# Shaping a minibinder against archaeal ribosomal protein uL30

A proline, its ring followed directly by a glycine, sits in a loop of the archaeal large ribosomal subunit protein uL30. With a short helix and a second proline-bearing loop, it forms the site facing an 85-residue helical minibinder. All structures and binding outcomes here are computed estimates, and none has been measured.

Target sequence: MAYAVIRIRGRVGVRRDIADTLKMLRLHKVNHCVIIPETETFKGMLQKVKDYVTWGEIDKDTLVKLILKRGRLPGNKKVNPEIIKELTGMDVEELAEKIINGEIKLKETPLKPVFRLHPPRKGFERGGIKKPFSVGGALGYRGEKINELLEKMM

Starting binder: DKRAEVLRQFKKFMDADEMEELEELVEELSDEDLEAFLEIVRKMAKEDESYEDSDEAEYFLRQFYWVLKHRGRRGVRIFLRVLRQ

Co-folded model of the target and the binder:
């Protein structure tokens, strides 16, 4: 299983240890998204940065869309199914499944390991970006609802 | 030597085992492939991207290594051609 992690709060006033963890996750800017394995180490890192990100389990269909819409090669070159097949030897669906299953790391593919997303259509939850998802805000773990958010940010 | 210049780009991002493997793989590349690689490096070094210039270089170098390792010379030629456009 894999998490999609989206940074939703900016740099102002961020404590050093939290900033270091965001840097290790490669989440340098608001609306950047990474895909990481569901390991205890990454769960610990997510808890440290929970007030700046939202995350949940990404499904295959959403990752396929994300790759095709927001996937980039170096120099921000766009991808298409033919280029993915030529460069990886896999179609996009197979690539996405292997990334989710942990068989391939996104950073070990020709794709840039960080997706740059648009702000979500119709904004975030009414509770805002300073409250957790559990009480109507945007922060923290949202489970499978991450897929709905990604659809609004592609 | 273009090969040496190419290998120098990787040195700060790769460990000794990765560099040894890369040296062998790069031997199979033509002067044209090596020049295409260096052209892209020079182009990326000129672009004024925000804070990710260092990350962008690492991404390119690791992606190049992956393609060369798993898809060989043919894969690298496609990769570099796409990036030059």
């Amino acid at each position: 299983m894999a998490y999609a992690v989206i940074r939703i709060r900016g740099r102002v006033g961020v404590r050093r240890d939290i900033a270091d963890t965001l840097k290790m996750l490669r989440l340098h800017k608001v609306n950047h998204c990474v895909i990481i394995p569901e390991t205890e180490t990454f769960k610990g890192m997510l808890q440290k940065v929970k007030d700046y990100v939202t995350w949940g389990e990404i499904d295959k269909d959403t990752l396929v869309k994300l790759i095709l819409k927001r996937g980039r090669l170096p120099g921000n070159k766009k991808v298409n199914p033919e280029i993915i097949k030529e460069l990886t030897g896999m179609d996009v669906e197979e690539l996405a499944e292997k990334i989710i299953n942990g068989e391939i790391k996104l950073k070990e593919t020709p794709l840039k390991p960080v997706f740059r997303l648009h702000p979500p259509r119709k904004g975030f939850e009414r509770g805002g970006i300073k409250k957790p998802f559990s009480v109507g805000g945007a922060l923290g773990y949202r489970g499978e609802k991450i897929n709905e958010l990604l659809e609004k940010m592609m | 030597d273009k090969r040496a210049e190419v290998l120098r780009q990787f040195k700060k991002f790769m460990d000794a085992d990765e560099m040894e493997e890369l040296e062998e793989l790069v031997e199979e590349l033509s002067d044209e492939d090596l020049e295409a690689f260096l052209e892209i490096v020079r182009k990326m070094a000129k672009e004024d991207e925000s804070y990710e210039d260092s990350d962008e270089a690492e991404y390119f170098l690791r992606q190049f290594y992956w393609v060369l390792k798993h898809r060989g010379r043919r894969g690298v030629r496609i990769f570099l051609r796409v990036l030059r456009q």

In the starting model, binder helices 4 and 5 supply most of the interface. The binder's F60, F79 and L83 gather around that proline, the target's P74, while its Q63 and W66 lie along the target loop containing P110. Each candidate is made from the running best and compared with it. Changes are always in the binder.

## 1. E52→R, F60→L, R71→A

E52→R, F60→L and R71→A together give a poorer predicted binder. Beforehand, F60 rests on target P74 and R71 on target L87, while E52 has no lasting partner. The candidate cannot be placed reliably. Shrinking the interface side chains may be the cost, but the changes cannot be separated.

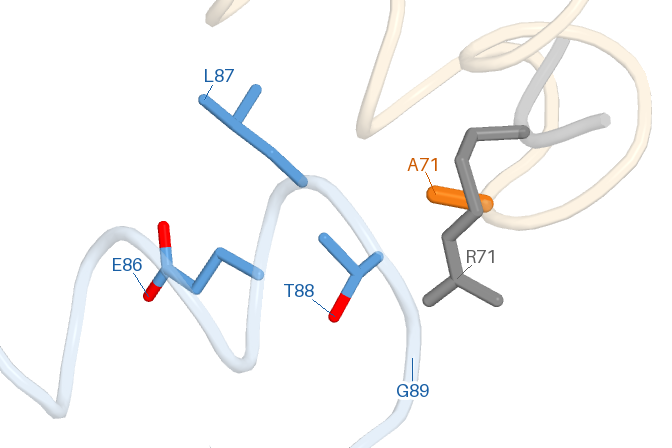
R71→A near target E86, L87, T88 and G89, with the old side chain gray, the new one orange and target residues blue. Throughout, dashed lines are the polar contacts of just the one model drawn; the text follows the consensus of the predictions, so the two can differ.

## 2. Q63→T, W66→Y

With Q63→T and W66→Y, predicted binding improves greatly, and this becomes the running best. T63 stays against target P74 and P110 but gives up glutamine's backbone hydrogen bonds. Y66 lies along target E108, T109 and P110, without tryptophan's T88 contact or its hydrogen bond to E108.

Binder Y59 also shifts, leaving target R26 and P113 to meet L73 and P74 and hydrogen-bond to the P110 backbone. The smaller pair may let it settle there, though neither change can be credited alone.

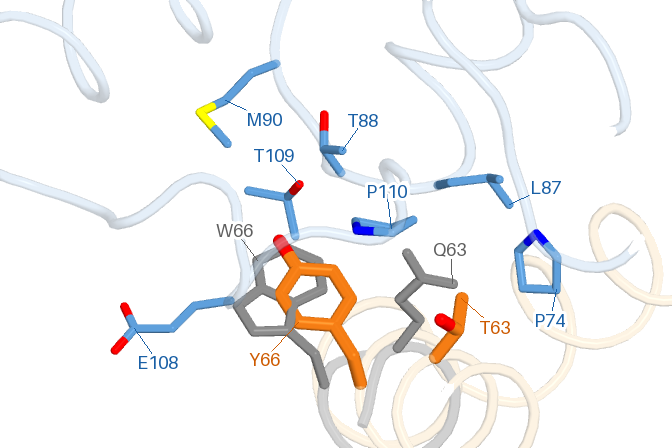
Q63→T and W66→Y with target P74, E108, T109 and P110.

## 3. Y59→M

Y59→M is expected to hurt badly. The tyrosine touches target L73, P74, L111 and K112 and hydrogen-bonds to the backbone of R72, P110 and K112, tying the two loops together. Methionine reaches P74, K112 and P113 but makes none of those bonds, and binder F60 loses P74. The position seems to need both ring and hydroxyl.

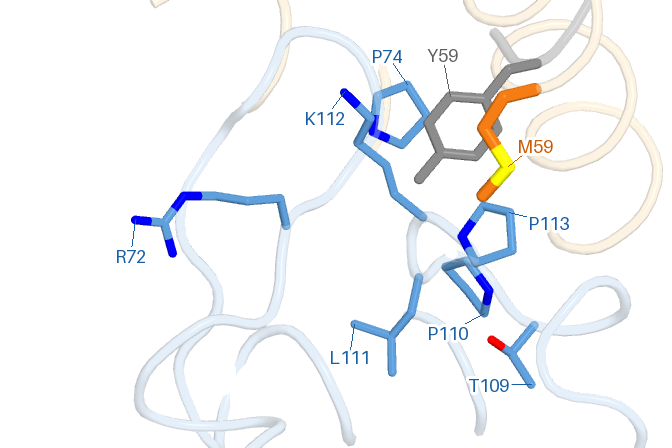
Y59→M among target R72, P74, P110, L111 and K112.

## 4. I78→H, V82→A

Combining I78→H and V82→A in helix 5 makes a much poorer predicted binder. H78 keeps isoleucine's contact with target E86 and adds a hydrogen bond to it. A82 still touches target I83 but no longer reaches K77. The new polar contact probably cannot repay the lost nonpolar surface, whichever change matters more.

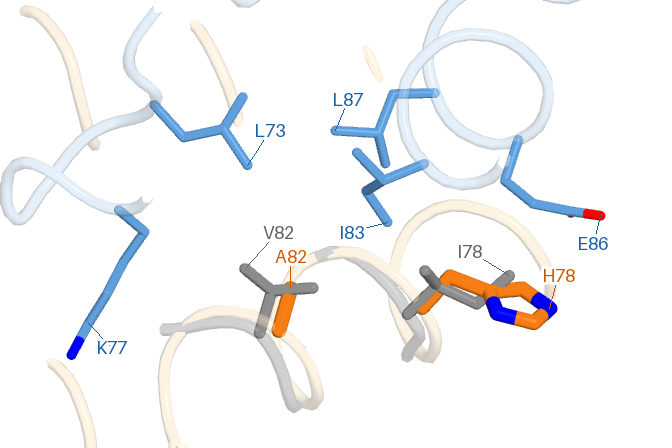
I78→H and V82→A beside target K77, I83 and E86.

## 5. R62→Y, R71→Y

R62→Y with R71→Y sharply lowers predicted binding. R62 has no regular partner, whereas R71 hydrogen-bonds to the target's E86 backbone and lies against L87 and G89. No dependable arrangement emerges for the candidate. A rigid ring may be unable to follow arginine's path around the end of the target helix, though R62→Y could contribute.

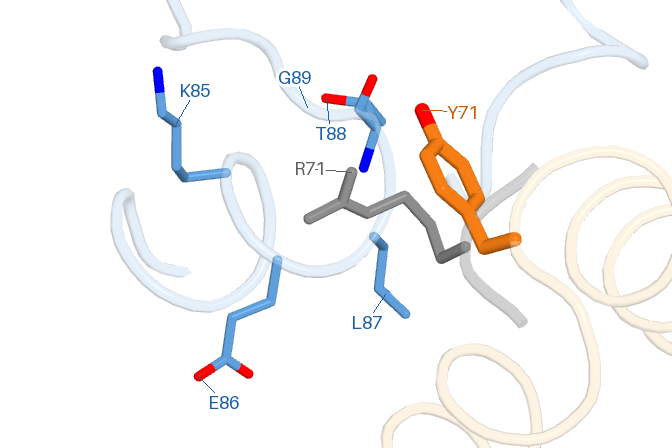
R71→Y near target E86, L87 and G89.

## 6. E56→K

The charge reversal E56→K is expected to hurt. Glutamate hydrogen-bonds to the backbone of target G75, while lysine finds no lasting contact. A carboxylate can accept a bond from a backbone amide and lysine cannot, which is the likely explanation.

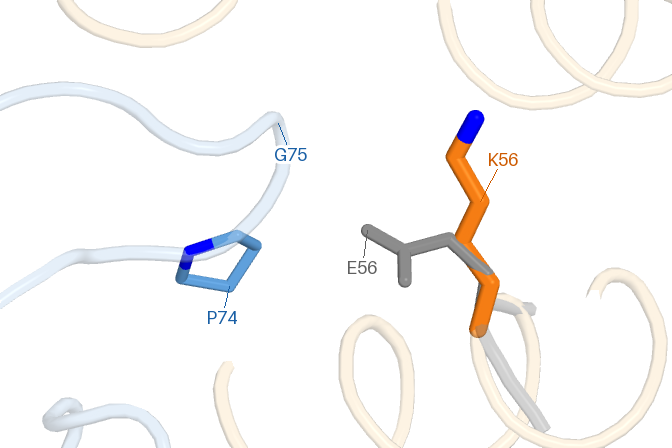
E56→K beside target P74 and G75.

## 7. R62→N, Q85→S

R62→N and Q85→S yield a poorer predicted binder. Position 62 stays out of contact. At the binder's tip, Q85 only grazes target K77, while S85 hydrogen-bonds to it through its own backbone. Binder E56 also gains a salt bridge to target K112, so the contacts do not explain the decline.

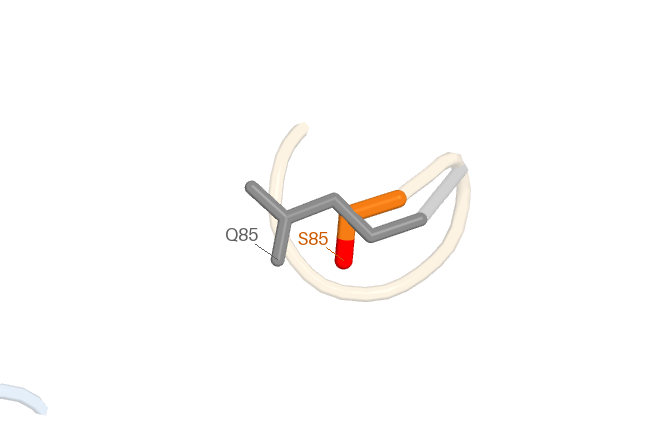
Q85→S, with no target residue near enough to draw.

## 8. F79→Y

F79→Y is predicted to hurt severely. Either ring sits against target P74 and L87, but with tyrosine here, binder Y59 loses target L73, P74 and its bond to the P110 backbone. Salt bridges form with target R26 and K112, as in the starting design. The added hydroxyl probably fits poorly in this nonpolar spot and displaces the binder.

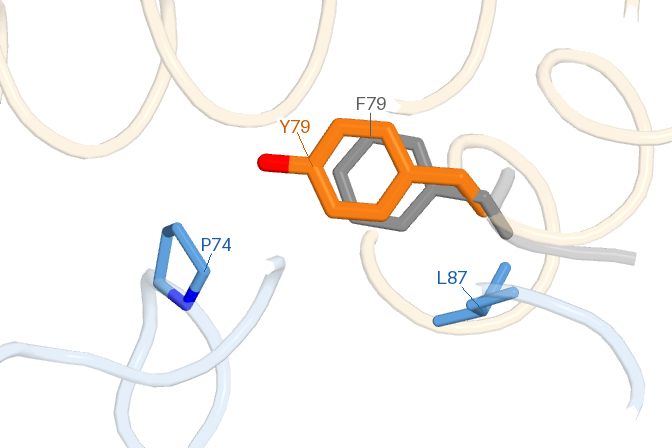
F79→Y against target P74 and L87.

## 9. Y66→F, V67→L

The conservative pair Y66→F and V67→L gives a far poorer predicted binder. F66 keeps target E108 but loses T109 and P110. L67 touches target L87 as valine does, yet binder R71 loses that residue and T63 loses target P74. Either the missing hydroxyl or the bulkier leucine could be unseating helix 4.

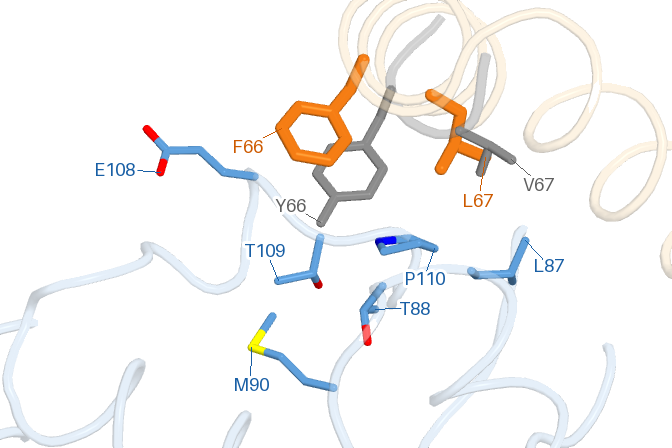
Y66→F and V67→L with target L87, E108, T109 and P110.

## 10. Y66→R, F79→Y

Pairing Y66→R with F79→Y is expected to hurt greatly. The changes remove the ring lying along target E108 to P110 and add a hydroxyl to the one touching P74 and L87. The resulting placement is too uncertain to read. Since F79→Y alone has a large predicted cost, this says little about arginine at 66.

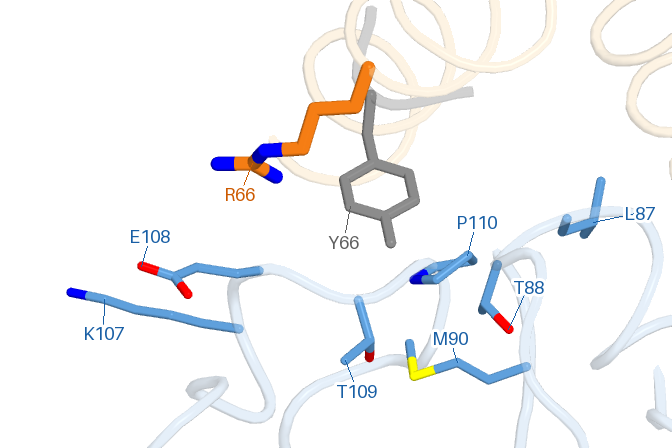
Y66→R near target E108, T109 and P110.

## 11. E56→W, F79→V

Predicted binding falls steeply with E56→W and F79→V, and the model finds no convincing fit. Tryptophan lacks the carboxylate that bonds to target G75, and valine is probably too short to span P74 and L87 as phenylalanine does. Either could be responsible.

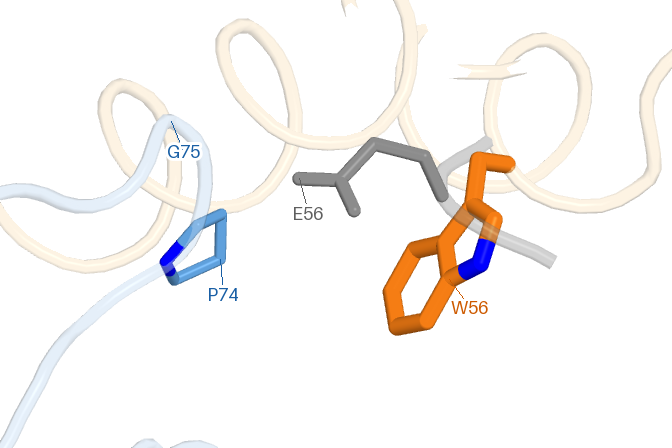
E56→W near target P74 and G75, with the variant laid onto the earlier design's pose.

## 12. R62→L, T63→K, Y66→W

R62→L, T63→K and Y66→W leave predicted binding about level, so the running best stands. L62 makes no lasting contact. K63 keeps target P74 and P110 and adds hydrogen bonds to the backbone of K107, T109 and L111, while W66 regains T88 and its bond to E108. However, binder Y59 loses target L73, P74 and its P110 bond, so gains and losses may cancel.

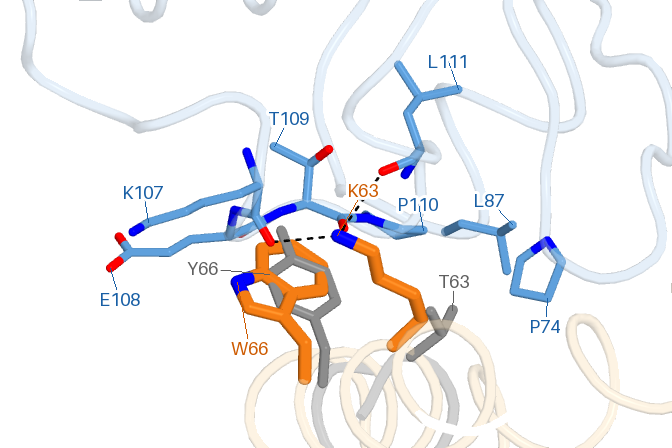
T63→K and Y66→W with target P74, K107, E108, T109, P110 and L111.

## 13. Y66→A

Y66→A makes a poorer predicted binder. Alanine reaches none of the tyrosine's target partners, E108, T109 and P110, suggesting that covering this loop is useful. The drop is smaller than in candidate 9, hinting that V67→L shares the blame there.

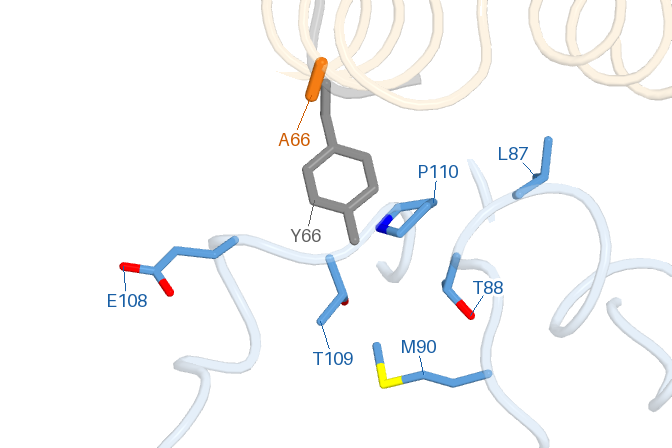
Y66→A opposite target E108, T109 and P110.

## 14. L83→M

L83→M is expected to help, and the running best now carries it. Both side chains touch target P74, and binder R71 gains contact with target E86. The unbranched, flexible methionine may fit the proline more closely, although the contacts alone do not establish that.

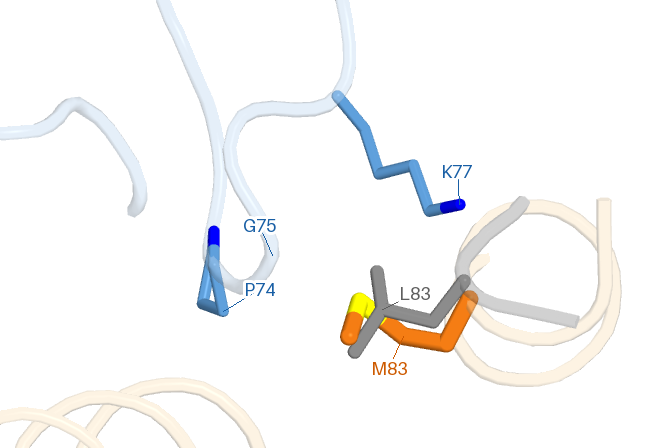
L83→M beside target P74, G75 and K77.

## 15. E56→L, V67→T, R71→W

Together, E56→L, V67→T and R71→W produce a much poorer predicted binder, with no trustworthy position on the target. They replace the side chains that bond to the target's G75 and E86 backbone, and put a hydroxyl where valine meets L87. Each is a plausible liability.

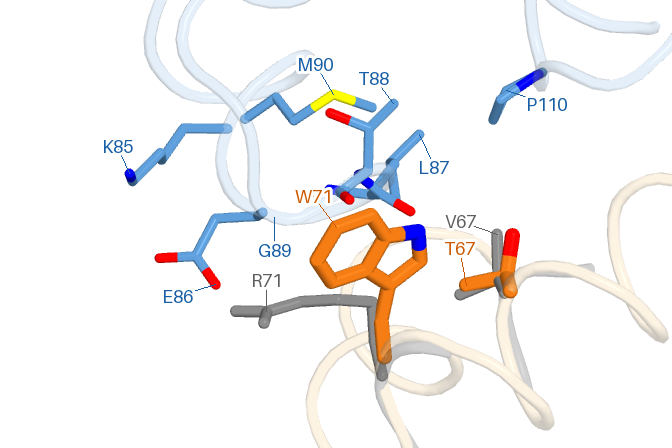
V67→T and R71→W near target E86, L87 and G89, with the variant laid onto the earlier design's pose.

## 16. A36→E, Y65→L, V82→I

A36→E, Y65→L and V82→I give a better predicted binder, which takes over as the running best. Positions 36 and 65 have no lasting target contact before or after. V82 touches only target K77 at this stage, whereas I82 also reaches L73 and I83. Better filling is a reasonable explanation, though the other changes could act through the binder's fold.

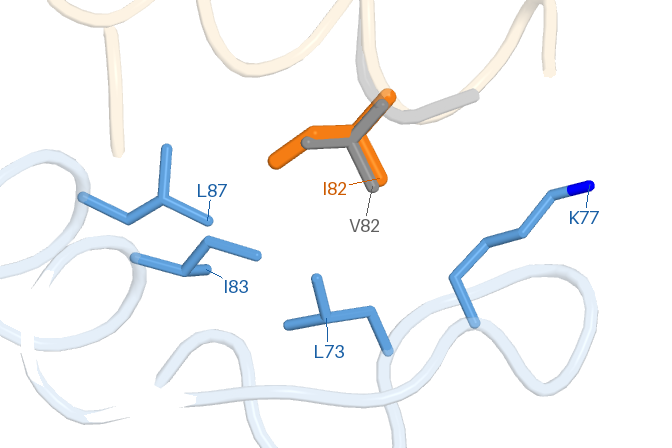
V82→I among target L73, K77, I83 and L87.

## 17. E47→M

E47→M, in helix 3, is expected to hurt. Neither residue engages the target, but binder R71 loses its close fit and salt bridge with target E86, while binder E56 pairs with target K112. Any effect appears indirect, and the contacts do not reveal how it arises.

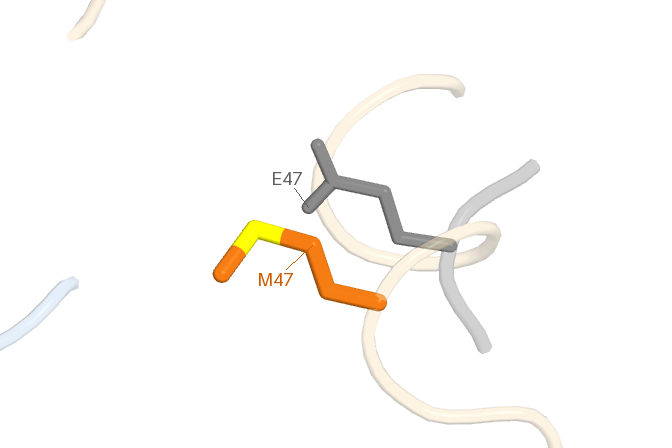
E47→M, with no target residue close enough to show.

## 18. Y59→I, T63→I, M83→I

Y59→I, T63→I and M83→I add up to a far poorer predicted binder. I63 and I83 keep their predecessors' partners, including target P74. I59 touches only target K112 and P113, losing all of tyrosine's backbone bonds, and binder R71 loses its salt bridge to target E86. Given candidate 3, position 59 is the leading suspect.

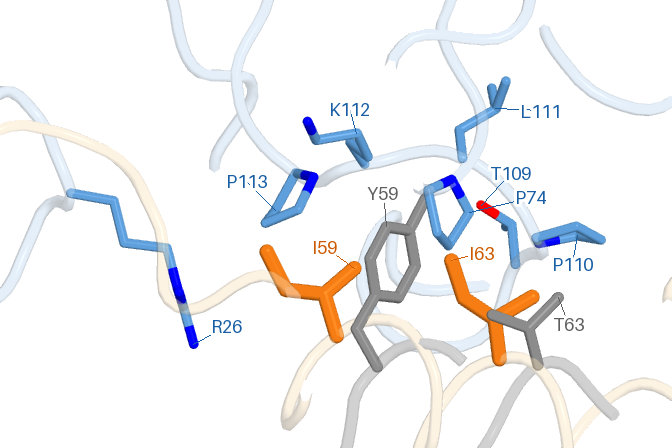
Y59→I and T63→I with target P74, P110, K112 and P113.

## What the predictions favor

The overall best is candidate 16, carrying A36→E, Q63→T, Y65→L, W66→Y, V82→I and L83→M. It is a far better predicted binder than the start, and its interface is modelled with confidence.

Final binder: DKRAEVLRQFKKFMDADEMEELEELVEELSDEDLEEFLEIVRKMAKEDESYEDSDEAEYFLRTFLYVLKHRGRRGVRIFLRIMRQ

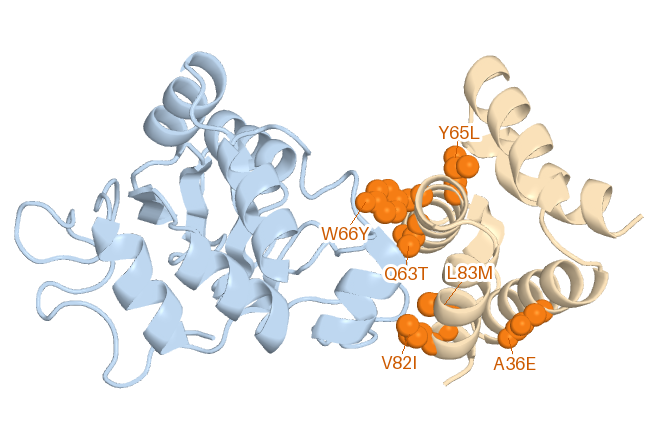
The final complex, with the target pale blue, the binder pale orange and side chains that differ from the start as orange spheres.

The predictions favor nonpolar cover for target P74, L87 and their neighbors: phenylalanine at binder position 79, methionine at 83 and probably isoleucine at 82. Binder F60, V67 and I78 complete this surface, though none is tested alone.

Around it, the target offers backbone for hydrogen bonds. Tyrosine at binder position 59 bridges both loops, glutamate at 56 meets target G75, and arginine at 71 engages target E86. Along the target's P110 loop, the models favor threonine at binder 63 with tyrosine at 66, although lysine with tryptophan does about as well alongside R62→L.

The predictions argue against an aliphatic residue at binder position 59, a hydroxyl on the ring at 79, a positive charge at 56 and stripping 66 to alanine. Extra salt bridges are no guarantee, since the one between binder E56 and target K112 recurs in poorer predicted binders. What this target appears to want is a close nonpolar fit around P74, edged by hydrogen bonds to its backbone.